The target was a phage tail assembly chaperone from Paenibacillus, possibly a single domain of that protein.

Target sequence: MTKKLTVAELLKMKDSLVNRKETTKNLYVESLASEITIKELPASIIEEATGMEERSDEYALLYGVSEPNLRDASLLAAYECNEPTDIVVKLFKVGEIKAIAGELMKLSGYGIDAVKVVDKQIKN

Starting nanobody, numbered sequentially rather than by an antibody scheme: QVQLQESGGGLVQAGGSLTLSCAVSGLTLSIDAMGWFRQAPGKEREFVAAIKLFAGSTYYTDSVKGRFTISRDNAKNTVFLQMNSLKPEDTAVYYCAAIDLATFRDPRSAEDYDYWGQGTQVTVSS

Predicted complex (target, then binder):
Amino acid sequence: MTKKLTVAELLKMKDSLVNRKETTKNLYVESLASEITIKELPASIIEEATGMEERSDEYALLYGVSEPNLRDASLLAAYECNEPTDIVVKLFKVGEIKAIAGELMKLSGYGIDAVKVVDKQIKN
Amino acid sequence: QVQLQESGGGLVQAGGSLTLSCAVSGLTLSIDAMGWFRQAPGKEREFVAAIKLFAGSTYYTDSVKGRFTISRDNAKNTVFLQMNSLKPEDTAVYYCAAIDLATFRDPRSAEDYDYWGQGTQVTVSS
Repeated sequence: MTKKLTVAELLKMKDSLVNRKETTKNLYVESLASEITIKELPASIIEEATGMEERSDEYALLYGVSEPNLRDASLLAAYECNEPTDIVVKLFKVGEIKAIAGELMKLSGYGIDAVKVVDKQIKN
Repeated sequence: QVQLQESGGGLVQAGGSLTLSCAVSGLTLSIDAMGWFRQAPGKEREFVAAIKLFAGSTYYTDSVKGRFTISRDNAKNTVFLQMNSLKPEDTAVYYCAAIDLATFRDPRSAEDYDYWGQGTQVTVSS
């Protein structure tokens, strides 16, 4: 049974919505024979990535892969990165980068199922 | 280990210009964003401008838009604040600050900055 959201329900939900945990998902990366965890991207990161001329997908992965933390300074140094997004290019294949970025956008609410139009029932 | 040093402050007449510099030492690859904040006597520290070092995105408080420009050099070790059309209201101590890459935070909120410089005085006279 589908119900309409009410103001009363929103007032009750305030603490959980304000403090909600970010959504995460585990992905298996074939070339690394390992799982990674991705998380919902902050809106500011999506806006910044959208404005980039190149490496927007890599930028999204840099912030969207929560385990392992790709922004770890020891990791960046060990892989001799000159820019933070270099770690993404060094760890993942081009096709994997595209696929993970797609999953990040889906997780961040860009999936086709995020919002659906509710069809009105035809009387008689 | 990351250290920030401001320079370029001083006394300037209204309508004039100054360029502030912030030199970064330490592990500069680990910095997500740099910003400028200012504090006038008896007032709270306020956000002025910020730049995301890799993405290049910039942010400004409304009162400085069109007059101030934040930028960085090609070596990425120095961030600049070009201040044009200065007003007496711009008189303050200006602080450079930086956000650690690992923590990701809001570049407009002072609470989110991990490293701070010592400050440089800017005085704008009538």

All the structures and outcomes described here were predicted by computation, and none was measured.

The first candidate carried S57A in CDR2, where the binder's Ser57 only grazed the target's Glu48. The predicted call was enhanced binding, and the candidate became the incumbent. Ala57 packed against Glu48, while the binder's Asp32 gained packing with the target's Tyr63. A plain methyl group may have suited the carbon stem of the glutamate better than a hydroxyl did.

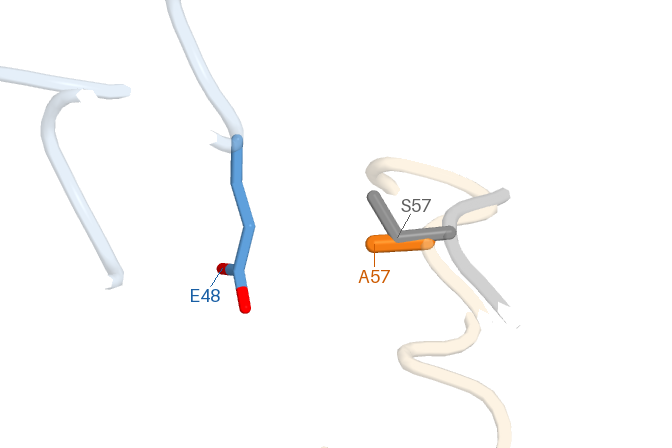
The S57A swap beside the target's Glu48, with the old side chain in gray, the new one in orange and the target's residues in blue. These views use one predicted model apiece and draw its polar contacts as dashes; the text goes by what most predictions agree on, which may be fewer bonds.

L101M and F104Q came together in CDR3. Leu101 lay against the target's Tyr63, Arg71 and Pro84 and made a backbone hydrogen bond to Arg71, while Phe104 covered the target's Pro42, Ile45 and Tyr63. This variant's predicted affinity sank below the incumbent's. Met101 kept its other contacts but left Tyr63, Gln104 retained only Tyr63, and the binder's Leu29 lost the target's Leu76. Thinner hydrophobic packing was a plausible cause, though the two swaps could not be judged separately.

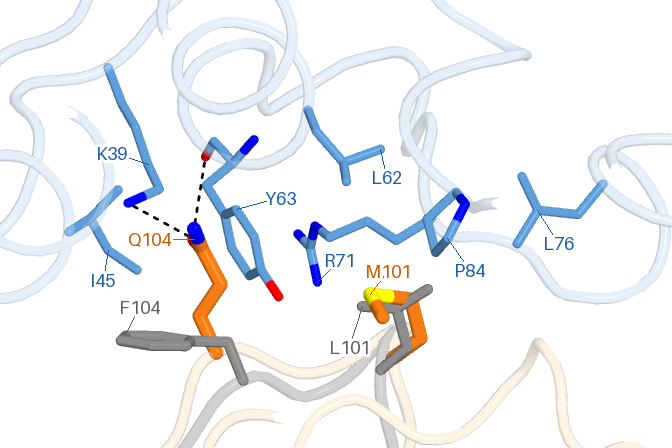
L101M and F104Q, with target residues including Ile45, Tyr63, Arg71 and Pro84.

L101W was tried alone, placing an indole where leucine met the target's Tyr63, Arg71 and Pro84. Under this variant, interaction with the target was predicted to be strongly disfavoured. No reliable binding arrangement emerged, so there were no new contacts to read. The large, rigid ring may have been a poor match for the space that leucine occupied.

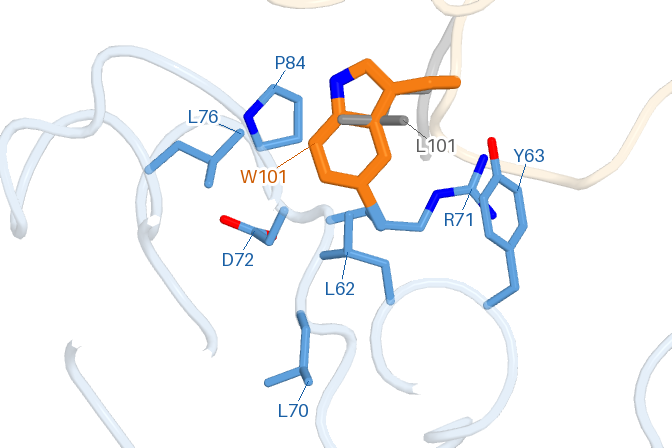
L101W among target residues including Leu62, Tyr63, Arg71 and Pro84.

The next candidate paired L29I in CDR1 with F104M in CDR3. Leu29 rested on the target's Leu76, Cys81, Glu83 and Pro84, and Phe104 on Pro42, Ile45 and Tyr63. Here the swaps raised predicted binding, and both joined Ala57 in the incumbent. Ile29 exchanged Leu76 for Asn82, and Met104 exchanged Pro42 for Arg71. Both positions stayed hydrophobic, so the gain probably came from a better fit of shapes, at either site or both.

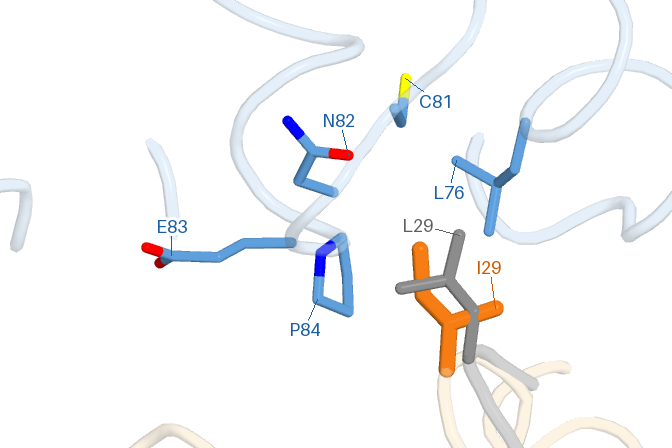
L29I beside the target's Leu76, Cys81, Asn82, Glu83 and Pro84.

L101W was then tested on this new background, in which Leu101 packed on the target's Arg71 and Pro84 and held its backbone bond to Arg71. The prediction was for greatly reduced binding, and the incumbent stood. Trp101 preserved those contacts and reached the target's Tyr59 and Leu62, but the binder's Ile29 lost Pro84. The indole seemed to win its extra surface by unsettling a neighbour.

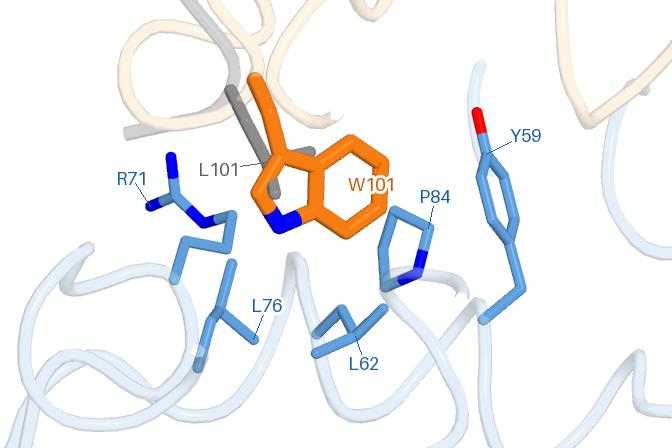
L101W with the target's Tyr59, Leu62, Arg71, Leu76 and Pro84.

K52F changed a CDR2 lysine that packed on the target's Glu48, formed a salt bridge with it and hydrogen-bonded to the target's Tyr59. The variant's computed affinity fell far below the incumbent's, and no dependable pose was found. Phenylalanine can neither pair with a carboxylate nor donate a side-chain hydrogen bond, which suggested that the positive charge at this position helped anchor the loop.

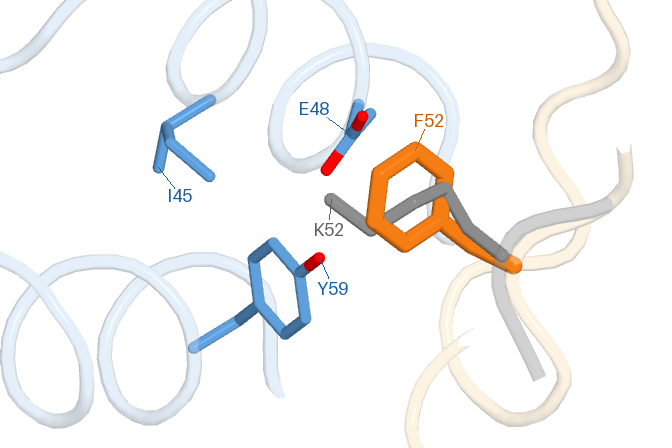
K52F near the target's Ile45, Glu48 and Tyr59.

I29V, K52R and F54I were introduced together. Ile29 lay along the target's Cys81 to Pro84, Lys52 engaged the target's Glu48 and Tyr59, and Phe54 in CDR2 rested on Pro84. Interaction with the target was predicted to be essentially unaffected, so the incumbent was retained. Val29 held only Glu83 and Pro84, Arg52 kept the salt bridge without the bond to Tyr59, and Ile54 touched both Tyr59 and Pro84. Each swap conserved charge or hydrophobicity, and small gains and losses may have cancelled.

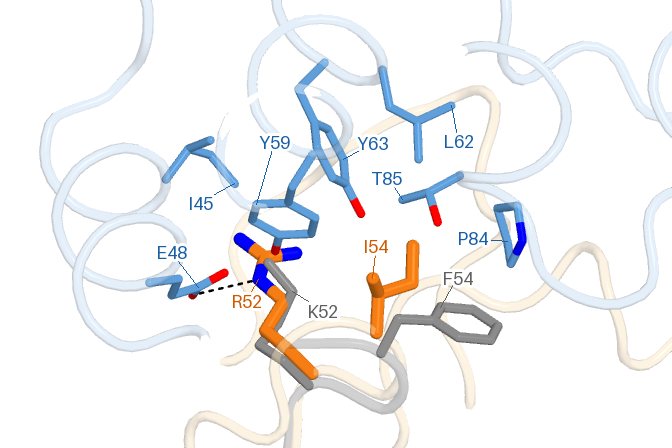
F54I and K52R, with target residues including Glu48, Tyr59 and Pro84.

Another candidate combined D32R, Y59H and L101G. Asp32 in CDR1 just brushed the target's Tyr59, the binder's own Tyr59 in CDR2 hydrogen-bonded to the target's Glu48, and Leu101 sat against Arg71 and Pro84. These swaps sharply lowered predicted binding and were discarded. The complex could not be modelled with confidence. A charge reversal, a shortened hydrogen-bond donor and a deleted hydrophobic side chain had arrived at once, and any of them could have contributed.

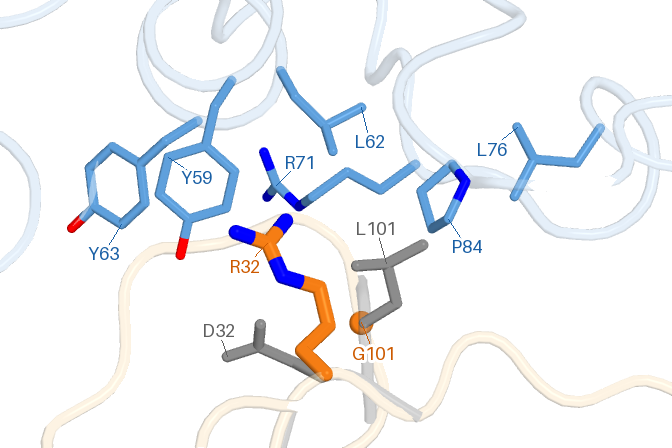
D32R and L101G laid onto the earlier design's pose, with target residues including Tyr59, Arg71 and Pro84.

L101K put a charged side chain in place of the leucine adjoining the target's Arg71 and Pro84. The predicted call was much weaker binding, with no trustworthy placement on the target. Lysine would have brought a positive charge close to Arg71 and into largely nonpolar surroundings, a likely penalty on both grounds.

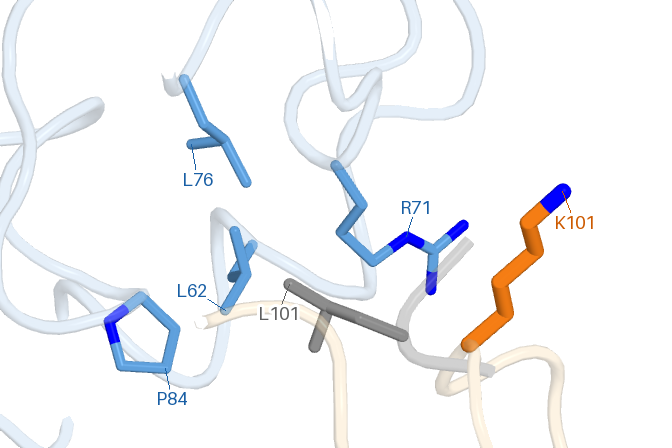
L101K with the target's Leu62, Arg71, Leu76 and Pro84.

F54P replaced the CDR2 ring that lay on the target's Pro84. The variant's modelled affinity dropped far below the incumbent's. Pro54 touched the target's Tyr59 instead of Pro84, and the binder's Met104 lost Arg71. Since isoleucine had been tolerated here in combination, an aromatic ring did not appear essential. More likely, proline was too short to reach Pro84 or constrained the loop's backbone.

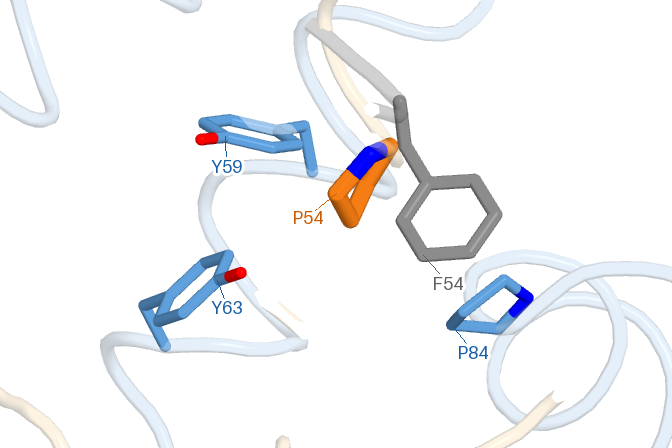
F54P near the target's Tyr59, Tyr63 and Pro84.

L101S substituted a small polar residue for the leucine packed on the target's Arg71 and Pro84. Under this variant, the computed interaction was heavily disfavoured. Ser101 kept the backbone hydrogen bond and added a bond to the backbone of Arg71, but its packing vanished, as did that of the binder's Met104 on Arg71. Extra hydrogen bonding apparently could not repay the loss of a well-fitted hydrophobic side chain.

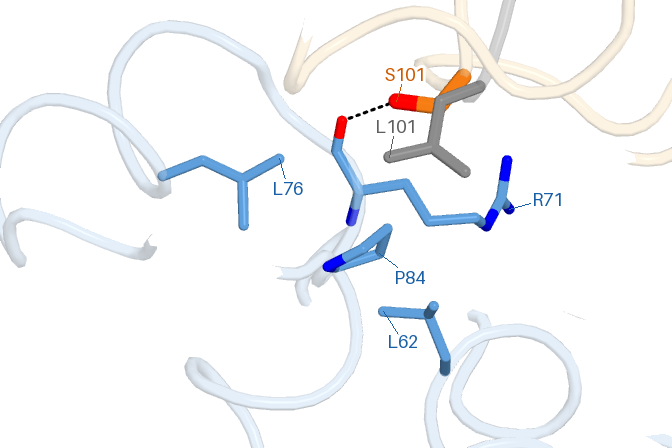
L101S with the target's Leu62, Arg71, Leu76 and Pro84.

D32G and Y59G removed the binder side chains that skimmed the target's Tyr59 and hydrogen-bonded to its Glu48, respectively. Here predicted binding was lowered by a wide margin. Neither glycine stayed in contact with the target. The binder's Ala102 gained a backbone bond to Asn69, but Ile29 lost Cys81 and Met104 lost Arg71. The missing bond to Glu48 and a more flexible backbone were both possible causes.

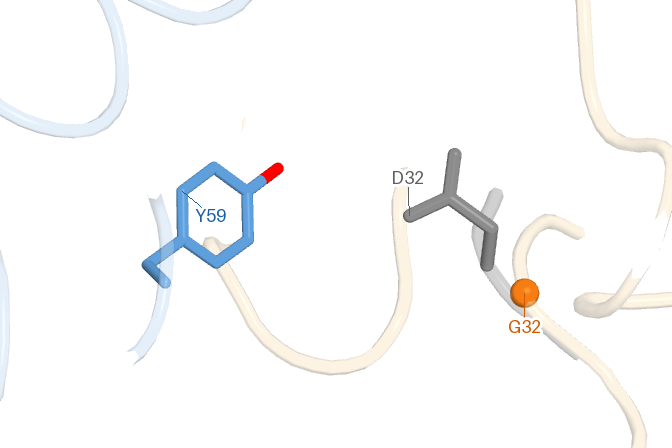
D32G beside the target's Tyr59.

A55F, L101F and A102S followed as a set. Ala55 in CDR2 packed on the target's Met52 and Tyr59, Leu101 packed on Arg71 and Pro84, and both Leu101 and Ala102 made backbone bonds to Arg71. The prediction was severely reduced binding, and no convincing pose was obtained. Crowding by either phenylalanine would have been consistent with this, although no single swap could be held responsible.

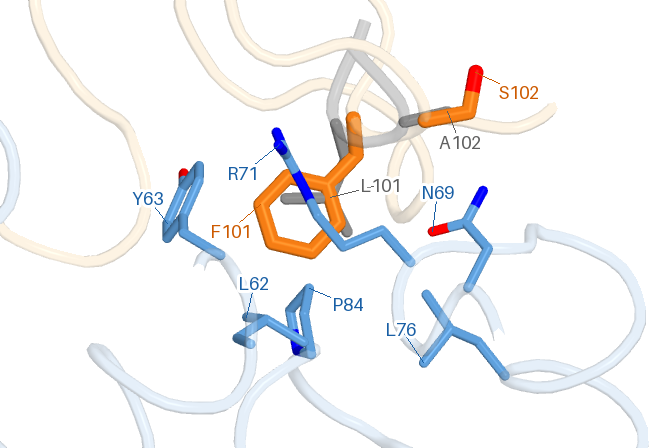
L101F and A102S, with target residues including Asn69, Arg71 and Pro84.

Y59H was tested by itself, changing the binder tyrosine that hydrogen-bonded to the target's Glu48. Its predicted affinity fell below the incumbent's, and the swap was not kept. His59 made no lasting contact with the target. Histidine can donate a hydrogen bond, but it probably lacked the reach of the tyrosine hydroxyl.

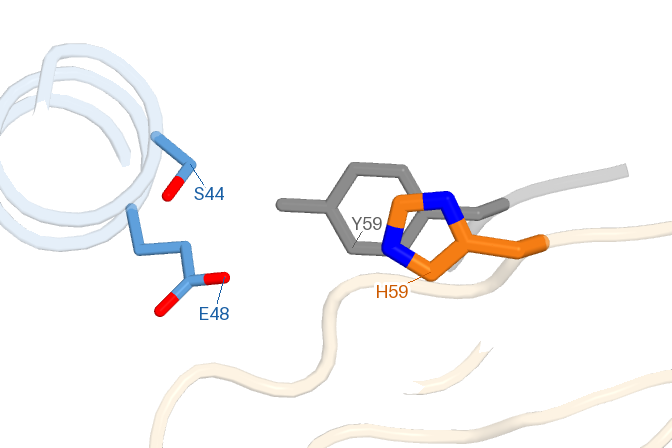
Y59H near the target's Ser44 and Glu48.

L101W was next paired with M104L. Leu101 contacted the target's Arg71 and Pro84, and Met104 spanned Ile45, Tyr63 and Arg71. Interaction was predicted to be strongly disfavoured. Trp101 added the target's Leu62, but the binder's Ile29 again lost Pro84, and Leu104 did not reach Arg71. Tryptophan had fared similarly without M104L, so it was probably sufficient to explain the drop.

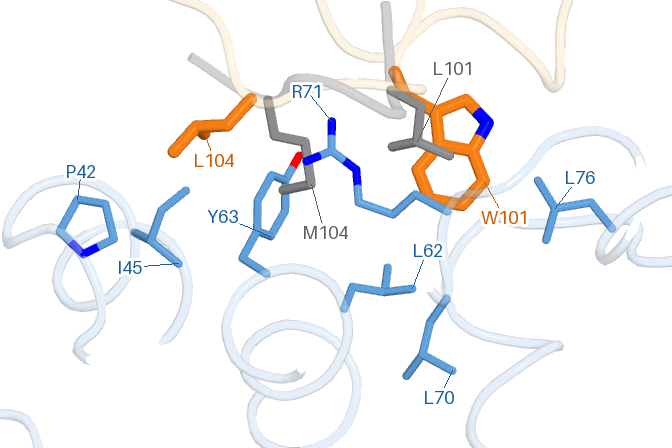
L101W and M104L, with target residues including Ile45, Leu62, Tyr63 and Arg71.

K52R, F54W and S109R made up another candidate. Lys52 bonded to the target's Glu48 and Tyr59, Phe54 lay on Pro84, and Ser109 in CDR3 had no stable contact with the target. Here the swaps raised predicted binding, and all three passed into the incumbent. Arg52 maintained the packing and salt bridge with Glu48 while giving up the bond to Tyr59, and Trp54 extended over Glu83 as well as Pro84. The broader ring was an attractive explanation, but it was never isolated. Arg109 remained out of steady contact, so the contacts revealed no role for it.

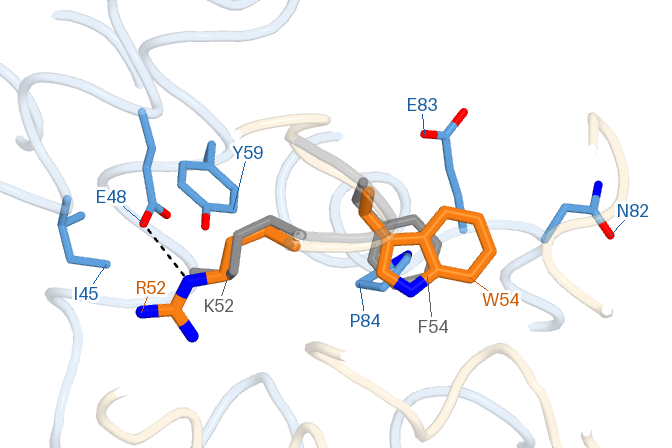
F54W and K52R, with target residues including Glu48, Tyr59, Glu83 and Pro84.

A102W enlarged a CDR3 residue whose only contact had been a backbone hydrogen bond to the target's Arg71. The predicted call was enhanced binding, and this candidate became the incumbent. Trp102 kept that bond, added a backbone bond to Asn69 and packed against Asn69 and Asp72. The indole seemed to find unused surface along this target loop, in contrast to its poor fit just one position earlier in the binder.

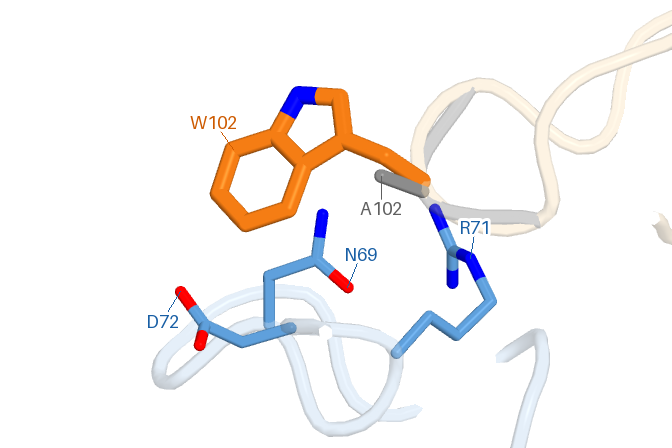
A102W with the target's Asn69, Arg71 and Asp72.

The best design overall carried L29I, K52R, F54W, S57A, A102W, F104M and S109R. Its interface was modelled with confidence, and its predicted binding was far better than that of the starting nanobody.

Final sequence: QVQLQESGGGLVQAGGSLTLSCAVSGLTISIDAMGWFRQAPGKEREFVAAIRLWAGATYYTDSVKGRFTISRDNAKNTVFLQMNSLKPEDTAVYYCAAIDLWTMRDPRRAEDYDYWGQGTQVTVSS

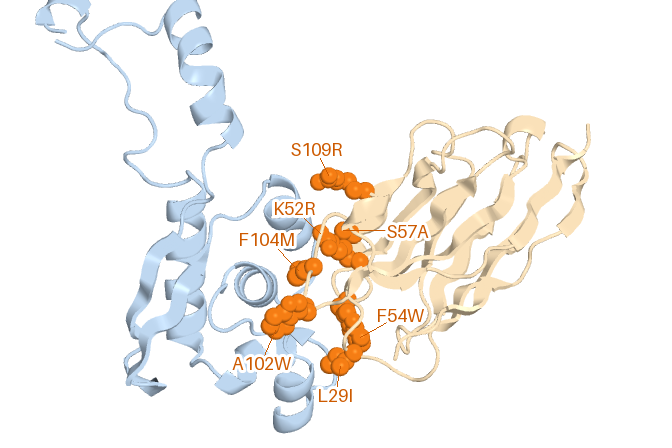
The whole final complex, with the target in pale blue, the binder in pale orange and the side chains that differ from the start as orange spheres.

Around the target's Glu48, the predictions favoured a positive side chain at binder position 52, a tyrosine at 59 long enough to hydrogen-bond, and alanine at 57. Ala55 lay nearby on the target's Met52 and Tyr59. Around the target's Pro84 they favoured hydrophobic cover, supplied by Ile29, Trp54 and Leu101. Along the target's Asn69 to Asp72, they favoured backbone hydrogen bonds from positions 101 and 102, with a broad ring at 102. Methionine served at 104, finishing against the target's Tyr59, Tyr63 and Arg71, although its benefit, like that of Ile29, Arg52 and Trp54, was seen only in combination.

The predictions weighed against exchanging the charge at 52 for phenylalanine, placing proline at 54 or shortening the binder's Tyr59. Above all they favoured leaving Leu101 alone: tryptophan, lysine and serine each greatly weakened predicted binding there, and every combination that replaced it also lost ground.